The target is a GntR-family regulatory protein from Pseudomonadota. The site is a helical surface where leucines, methionines and aromatic residues form a nonpolar patch bordered by charged side chains.

Target sequence: MGTQFLQPRALCEAIADRVRERILCYDLKPGEAVNEGELAQAYGVSRTPVREALKLLHHEGLLTAHPRRGMTVTVLSEPQLAEAVQLHHLLCAYAHQHGVPSVAASWNSMLNRMLEMTERRLQLGYGPEFRHRLQAIPSQ

Starting minibinder, 65 residues: DDEKAEKYIKRLEKEAKKSGKKTKKAEILQRHFKEFLRYRAELGEDNEENLEEALDLYKDIIKNI

Computed backbone of the complex, before any changes:
């Protein structure tokens, strides 16, 4: 009985996951327009679940909404990226201090979600190889 | 929902003031935790257990920086 209905929420989340991956791998690049109608046509779905998926990505900070123009992939400023690096360092230092060898999904899921959100922001700003670039940036 | 998240955001702001820490690290931590709480509410993940865990995490991190 795992899937008796396709839930509208599950479809919306699946669309969001696919678009998020494209953003984070730079298939959709920072500043690039994201078109509702094109996604609906490409995925064979109505516009409604696509619109809801884009709203989720907007709330994640991966898309920026514009009056009359719709959504584009967010462009992070250098100060915003610097803050994300500082936050990531703080969260990692906290995890290390508390003896968490790898943050398991079931252990302290809040720390994991915060790290996940922060790393997505870093990947958006630095590109798919953000971990290499992050190691080159001073931790202080 | 939004109302629950705002309640916890106010509690987080109170904890930030109680910490007395005014460093850049403290400012960054507070701002991003508030954004994180709002984001969880937008996803519908704003039950009291989740929001309390986020606040507890903030409280523990701020004490160590």

The binder meets this surface mainly through its second and third helices. All structures and binding effects described here are computed predictions, not measurements.

## Trial 1: positions 36 and 60

Together, p.Phe36Ile and p.Asp60Glu are predicted to bind far worse than the starting design. In helix 2, Phe36 lies across target Met110, Arg113, Met114 and Met117, whereas isoleucine reaches only Met114. In helix 3, the longer Glu60 loses the hydrogen bond to target Tyr94. Either loss could be responsible.

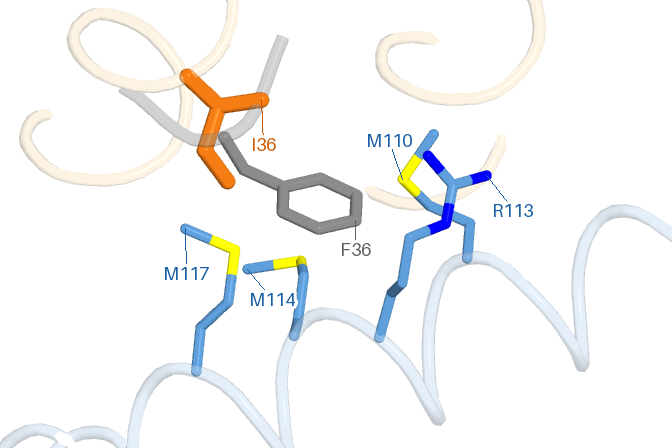
The p.Phe36Ile mutation beside target Met110, Arg113, Met114 and Met117, with the old side chain gray, the new one orange and target residues blue. The close-ups each come from a single predicted structure, whose polar contacts are dashed; some don't hold up in repeat predictions, and the text doesn't count them.

## Trial 2: position 31

The mutation p.Arg31Met comes out ahead in the prediction and is carried forward. This helix 2 position gives up a salt bridge to target Glu83, which methionine only grazes. Next door, binder His32 trades its hydrogen bond to Glu83 for packing against target Met114. That nonpolar contact may be worth more than the polar ones lost.

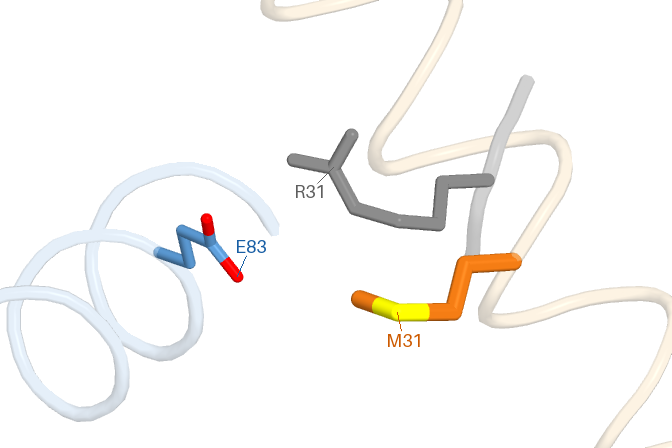
The p.Arg31Met mutation beside target Glu83.

## Trial 3: positions 42 and 53

Combining p.Glu42Asp with p.Glu53Gly has a strongly negative predicted effect. Asp42 escapes the like charge of target Glu52 and hydrogen-bonds to His59 and, through the backbone, Arg9, but no longer rests on Lys55 and Leu56. Gly53 loses a hydrogen bond to target Ser106. Reduced packing, or a helix 3 loosened by glycine, may outweigh the new bonds.

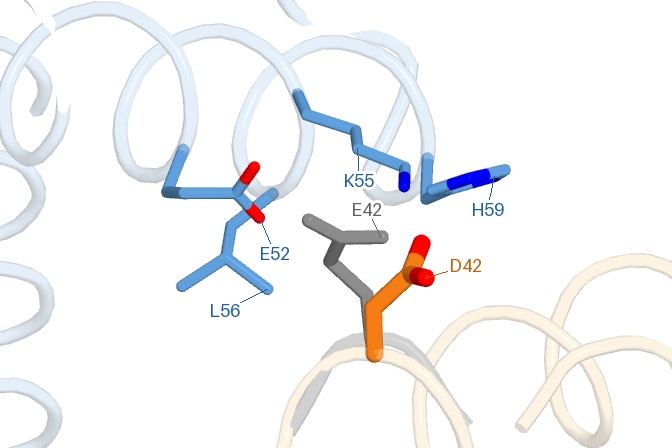
The p.Glu42Asp mutation with target Glu52, Lys55, Leu56 and His59.

## Trial 4: positions 24 and 57

The pair p.Lys24Asp and p.Leu57Lys is far inferior by the score, and the binder cannot be placed reliably. Lys24 only skims target Glu83 and Gln86, but Leu57 nestles among target Tyr94, Trp107, Met110 and Leu111. Burying a charge there is the likelier problem, although Asp24 could also repel Glu83.

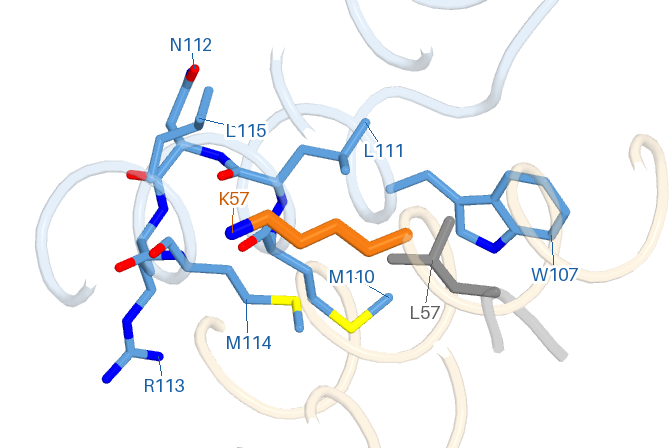
The p.Leu57Lys mutation laid onto the earlier pose, near target Trp107, Met110, Leu111 and Met114.

## Trial 5: positions 11 and 32

With p.Arg11Lys and p.His32Phe, the design is predicted to bind better, and both mutations are kept. Position 11, in helix 1, makes no lasting target contact with either residue. Phe32 retains the histidine's contacts with target Leu87 and Met114 and adds Leu91, Met117, Thr118 and Arg121, while binder Leu57 also reaches Met114. The larger, nonpolar ring probably fills this hydrophobic patch better, though it is not tested alone.

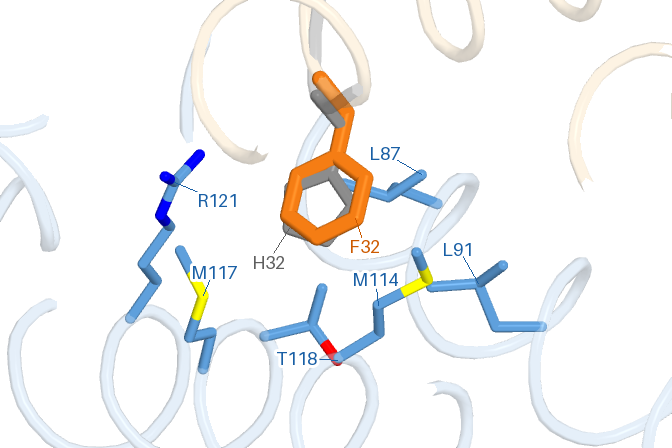
The p.His32Phe mutation among target Leu87, Leu91, Met114, Met117, Thr118 and Arg121.

## Trial 6: positions 36 and 39

Introducing p.Phe36Gly and p.Tyr39Ala is predicted to weaken binding greatly relative to the best design so far. Gly36 leaves the target's methionines uncovered at this position. Tyr39 spans target His59, Glu60, Arg113 and Met117, while alanine just brushes His59. Removing rings from successive turns of helix 2 presumably strips away much of its binding face.

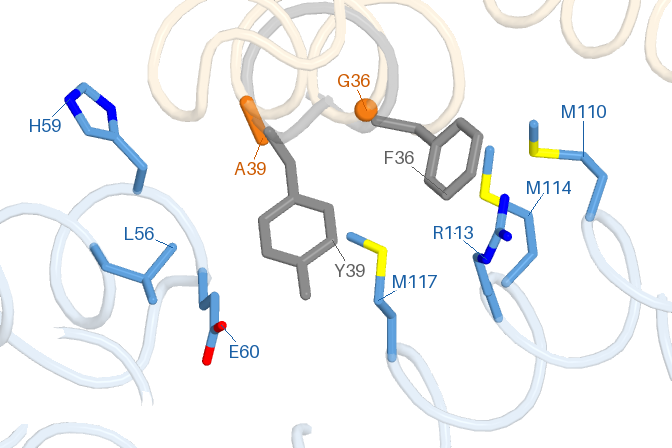
The p.Tyr39Ala and p.Phe36Gly mutations with target Leu56, His59, Glu60, Met110, Arg113, Met114 and Met117.

## Trial 7: positions 36 and 39

The variant with p.Phe36Leu and p.Tyr39Thr comes out behind in the prediction. Leu36 holds only target Met114, and Thr39 only target His59. The penalty is milder than with glycine and alanine, consistent with medium-sized side chains preserving part of the rings' packing.

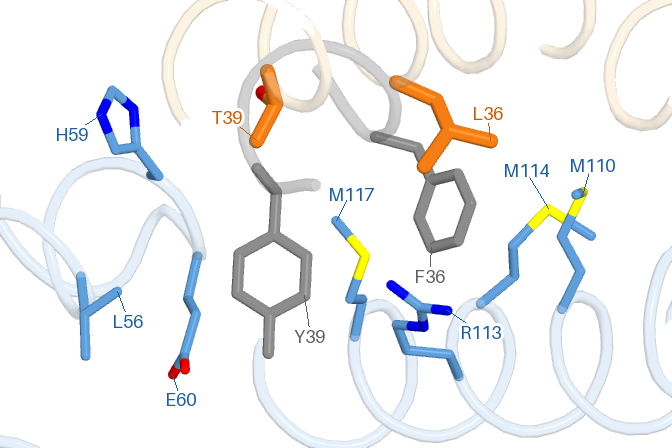
The p.Phe36Leu and p.Tyr39Thr mutations with target Leu56, His59, Glu60, Met110, Arg113, Met114 and Met117.

## Trial 8: positions 42 and 61

For p.Glu42Gly with p.Ile61Ala, the predicted effect is large and negative, and no dependable complex emerges. In the best design so far, Glu42 leans on target Lys55, Leu56 and His59, and Ile61 on target Tyr94. Truncating both would remove packing from each binding helix, but their shares cannot be separated.

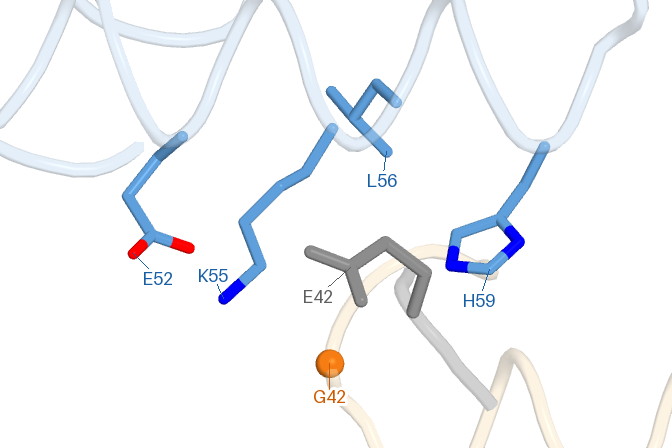
The p.Glu42Gly mutation laid onto the earlier pose, with target Glu52, Lys55, Leu56 and His59.

## Trial 9: positions 29 and 36

The mutations p.Leu29Phe and p.Phe36Trp leave the prediction about level and are not adopted. Phe29 settles against target Leu90 and Leu91, which leucine scarcely reaches. Trp36 keeps target Met110, Met114 and Met117 but loses Arg113, and binder Leu57 slips off target Leu111. Larger rings seem to fit, with gains and losses perhaps cancelling.

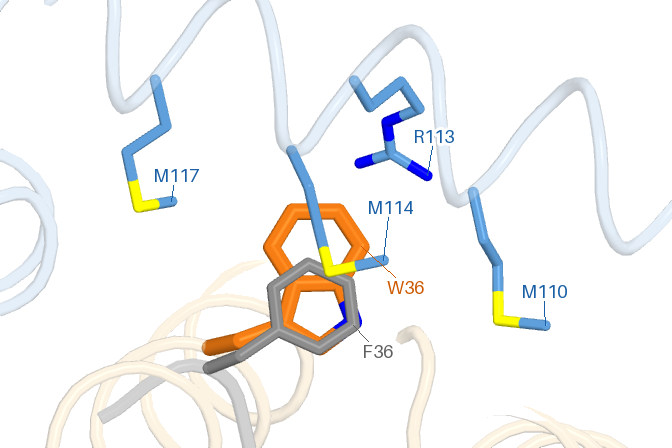
The p.Phe36Trp mutation against target Met110, Arg113, Met114 and Met117.

## Trial 10: positions 35 and 44

A design carrying p.Glu35Lys and p.Gly44Leu is predicted to bind much worse, and its placement is uncertain. Glu35 forms a salt bridge with target Arg121, so lysine would turn attraction into repulsion. Gly44 lies in the loop between the binding helices, where leucine may strain the backbone. Either mutation might be enough.

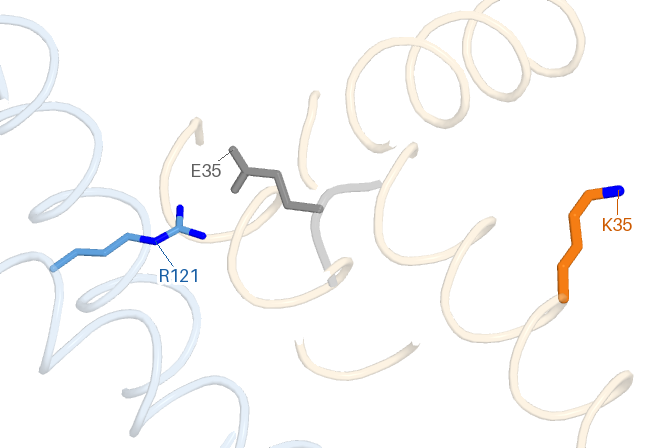
The p.Glu35Lys mutation laid onto the earlier pose, beside target Arg121.

## Trial 11: position 44

On its own, p.Gly44Asp falls far behind in the prediction, with no trustworthy binding arrangement. Gly44 makes only glancing contact with target Arg9, so contacts do not explain this. Glycine can adopt backbone angles that other residues resist, and a loop needing that freedom would fit the results for both aspartate and leucine.

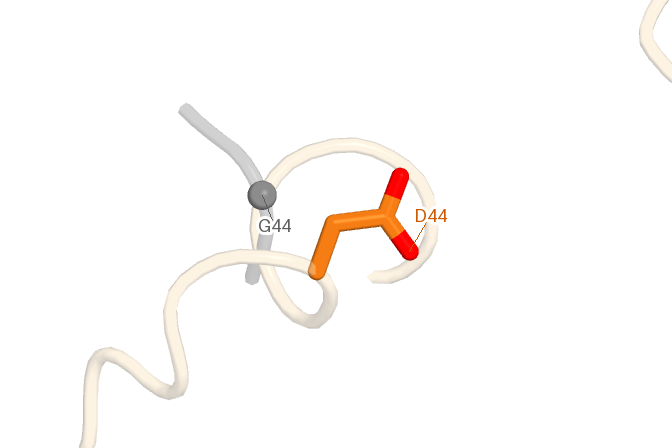
The p.Gly44Asp mutation laid onto the earlier pose.

## Trial 12: positions 24 and 36

Pairing p.Lys24Leu with p.Phe36Tyr is predicted to weaken binding sharply, leaving the pose unresolved. In the best design so far, Lys24 makes a salt bridge to target Glu83, which leucine cannot maintain. Tyr36 would bring a hydroxyl toward the target's methionines. Since tryptophan appears tolerated, that hydroxyl is a likelier problem than size, but the salt bridge may matter as much.

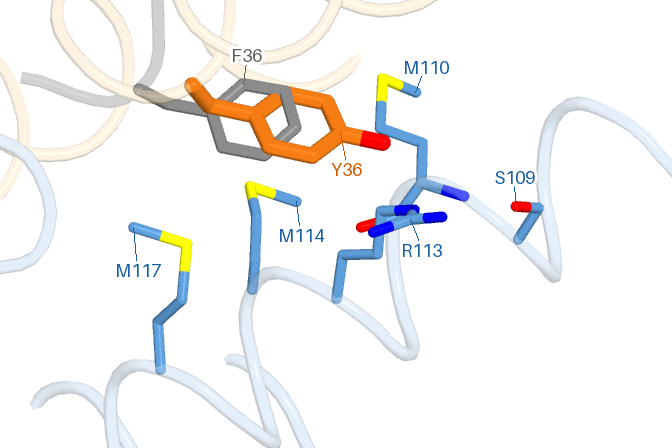
The p.Phe36Tyr mutation with target Ser109, Met110, Arg113, Met114 and Met117.

## Trial 13: positions 32 and 45

The combination of p.Phe32Met and p.Glu45Asp is inferior by the score. Met32 keeps much of the ring's packing but loses target Leu91 and Arg121. In the loop, the shorter Asp45 gives up the salt bridge to target Arg113. Both mutations conserve general chemistry, which suggests that shape or reach matters at one or both positions.

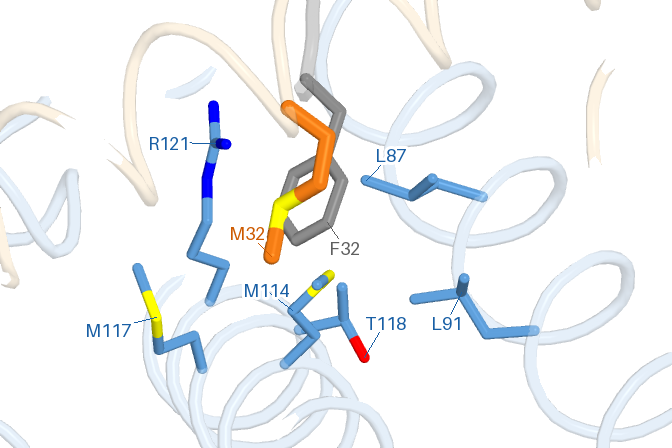
The p.Phe32Met mutation among target Leu87, Leu91, Met114, Met117, Thr118 and Arg121.

## Trial 14: positions 53 and 56

With p.Glu53Asn and p.Asp56Asn, predicted binding is essentially unchanged, and neither mutation is kept. Asn53 loses the hydrogen bond to target Ser106, while position 56 stays at the fringe of target Trp107. Neither that bond nor these two charges appears essential, so the lost bond alone is unlikely to explain trial 3.

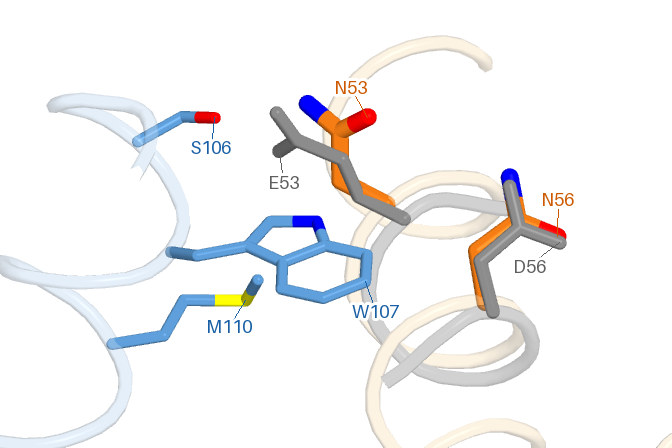
The p.Glu53Asn and p.Asp56Asn mutations near target Ser106, Trp107 and Met110.

## Trial 15: positions 25 and 53

The predicted effect of p.Lys25Arg with p.Glu53Leu is strongly negative, and the binder has no well-defined pose. Lys25 rests against target Leu90, where arginine's broad charged tip may fit poorly. Leu53 would put a nonpolar group beside target Ser106. Without a reliable structure, both explanations remain tentative.

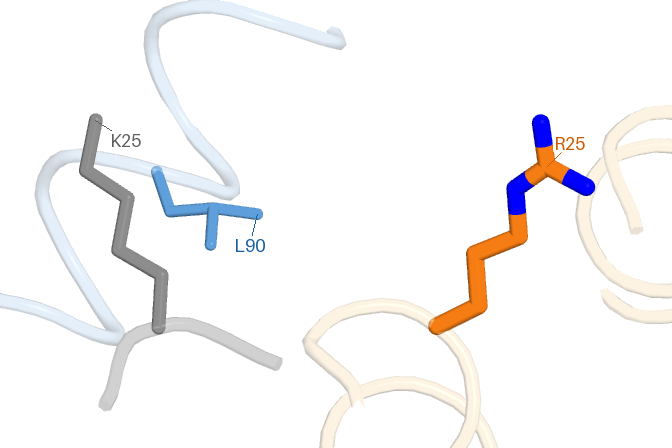
The p.Lys25Arg mutation laid onto the earlier pose, beside target Leu90.

## Trial 16: positions 42 and 53

Together, p.Glu42Thr and p.Glu53Asp are predicted to strengthen binding, and both are carried forward. Neutral Thr42 removes the like-charge pairing with target Glu52 and gains a backbone hydrogen bond to Arg9. It loses target His59 but, unlike Asp42, stays against Lys55 and Leu56. Asp53 preserves the bond to target Ser106. Relieving repulsion while retaining packing plausibly helps, although neither mutation is isolated.

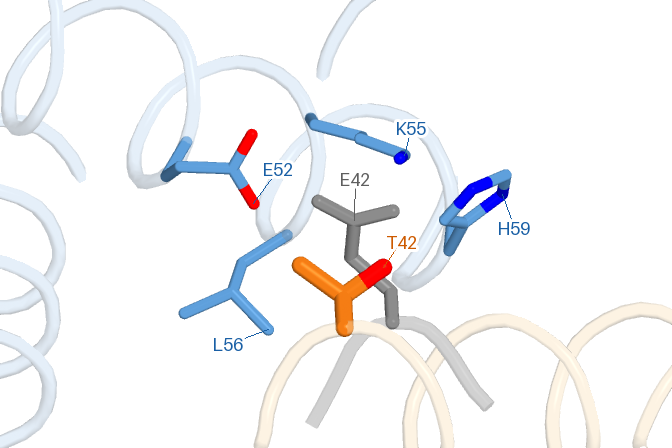
The p.Glu42Thr mutation with target Glu52, Lys55, Leu56 and His59.

## Trial 17: position 60

The single mutation p.Asp60Leu is predicted to bind far worse than the best design so far. Leucine still lies against target Tyr94 and Trp107 but cannot hydrogen-bond to the tyrosine. The binder shifts, and its Lys24 loses the salt bridge to target Glu83. Glu60 also lacks the Tyr94 bond in trial 1, suggesting that aspartate's length and polarity together help position helix 3.

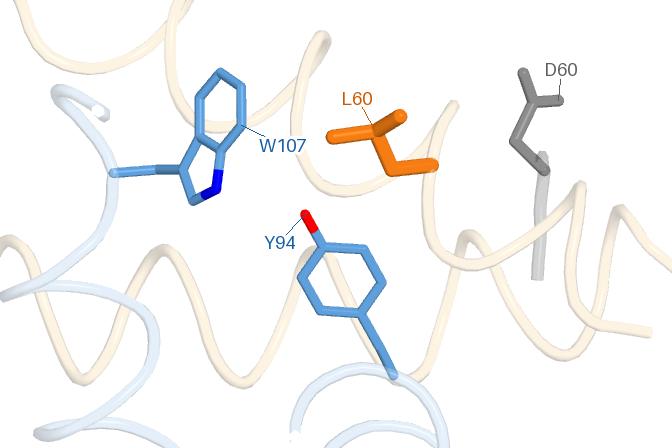
The p.Asp60Leu mutation with target Tyr94 and Trp107, the old binder laid onto the new pose.

## What this target wants

The best design overall comes from trial 16 and is far superior to the start by the score, with a confidently predicted interface. It carries p.Arg11Lys, p.Arg31Met, p.His32Phe, p.Glu42Thr and p.Glu53Asp.

Final sequence: DDEKAEKYIKKLEKEAKKSGKKTKKAEILQMFFKEFLRYRATLGEDNEENLEDALDLYKDIIKNI

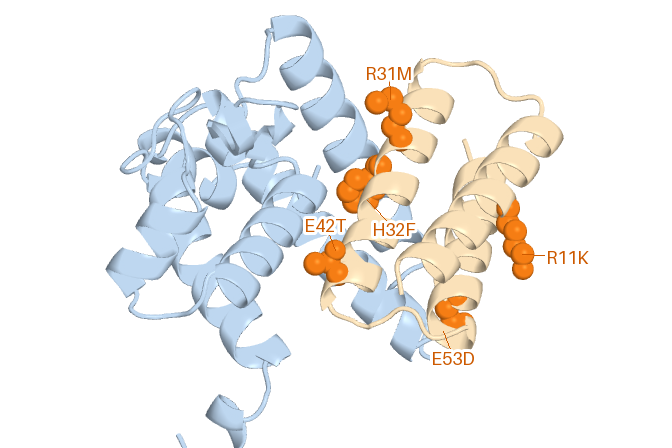
The whole final complex, with the target pale blue, the binder pale orange and side chains that differ from the start as orange spheres.

The predictions favor an aromatic face on helix 2. Binder Phe32 and Phe36 cover the nonpolar surface around target Leu87, Met110, Met114 and Met117, and Tyr39 extends the face toward target Leu56 and Glu60. On helix 3, they favor nonpolar Leu57 and Ile61 around target Tyr94, with Asp60 hydrogen-bonding to it.

At the rim, the favored design pairs binder Lys24, Glu35 and Glu45 with target Glu83, Arg121 and Arg113, respectively, while the salt bridge from position 31 is dispensable. It has a neutral side chain that still packs at 42, a polar one at 53 and glycine at 44.

The clearest things to avoid in the binder are aspartate at 44 and leucine at 60, each tested alone. Paired mutations also argue, less directly, against shrinking the aromatic residues, placing a charge at 57 or introducing glycine into the binding helices.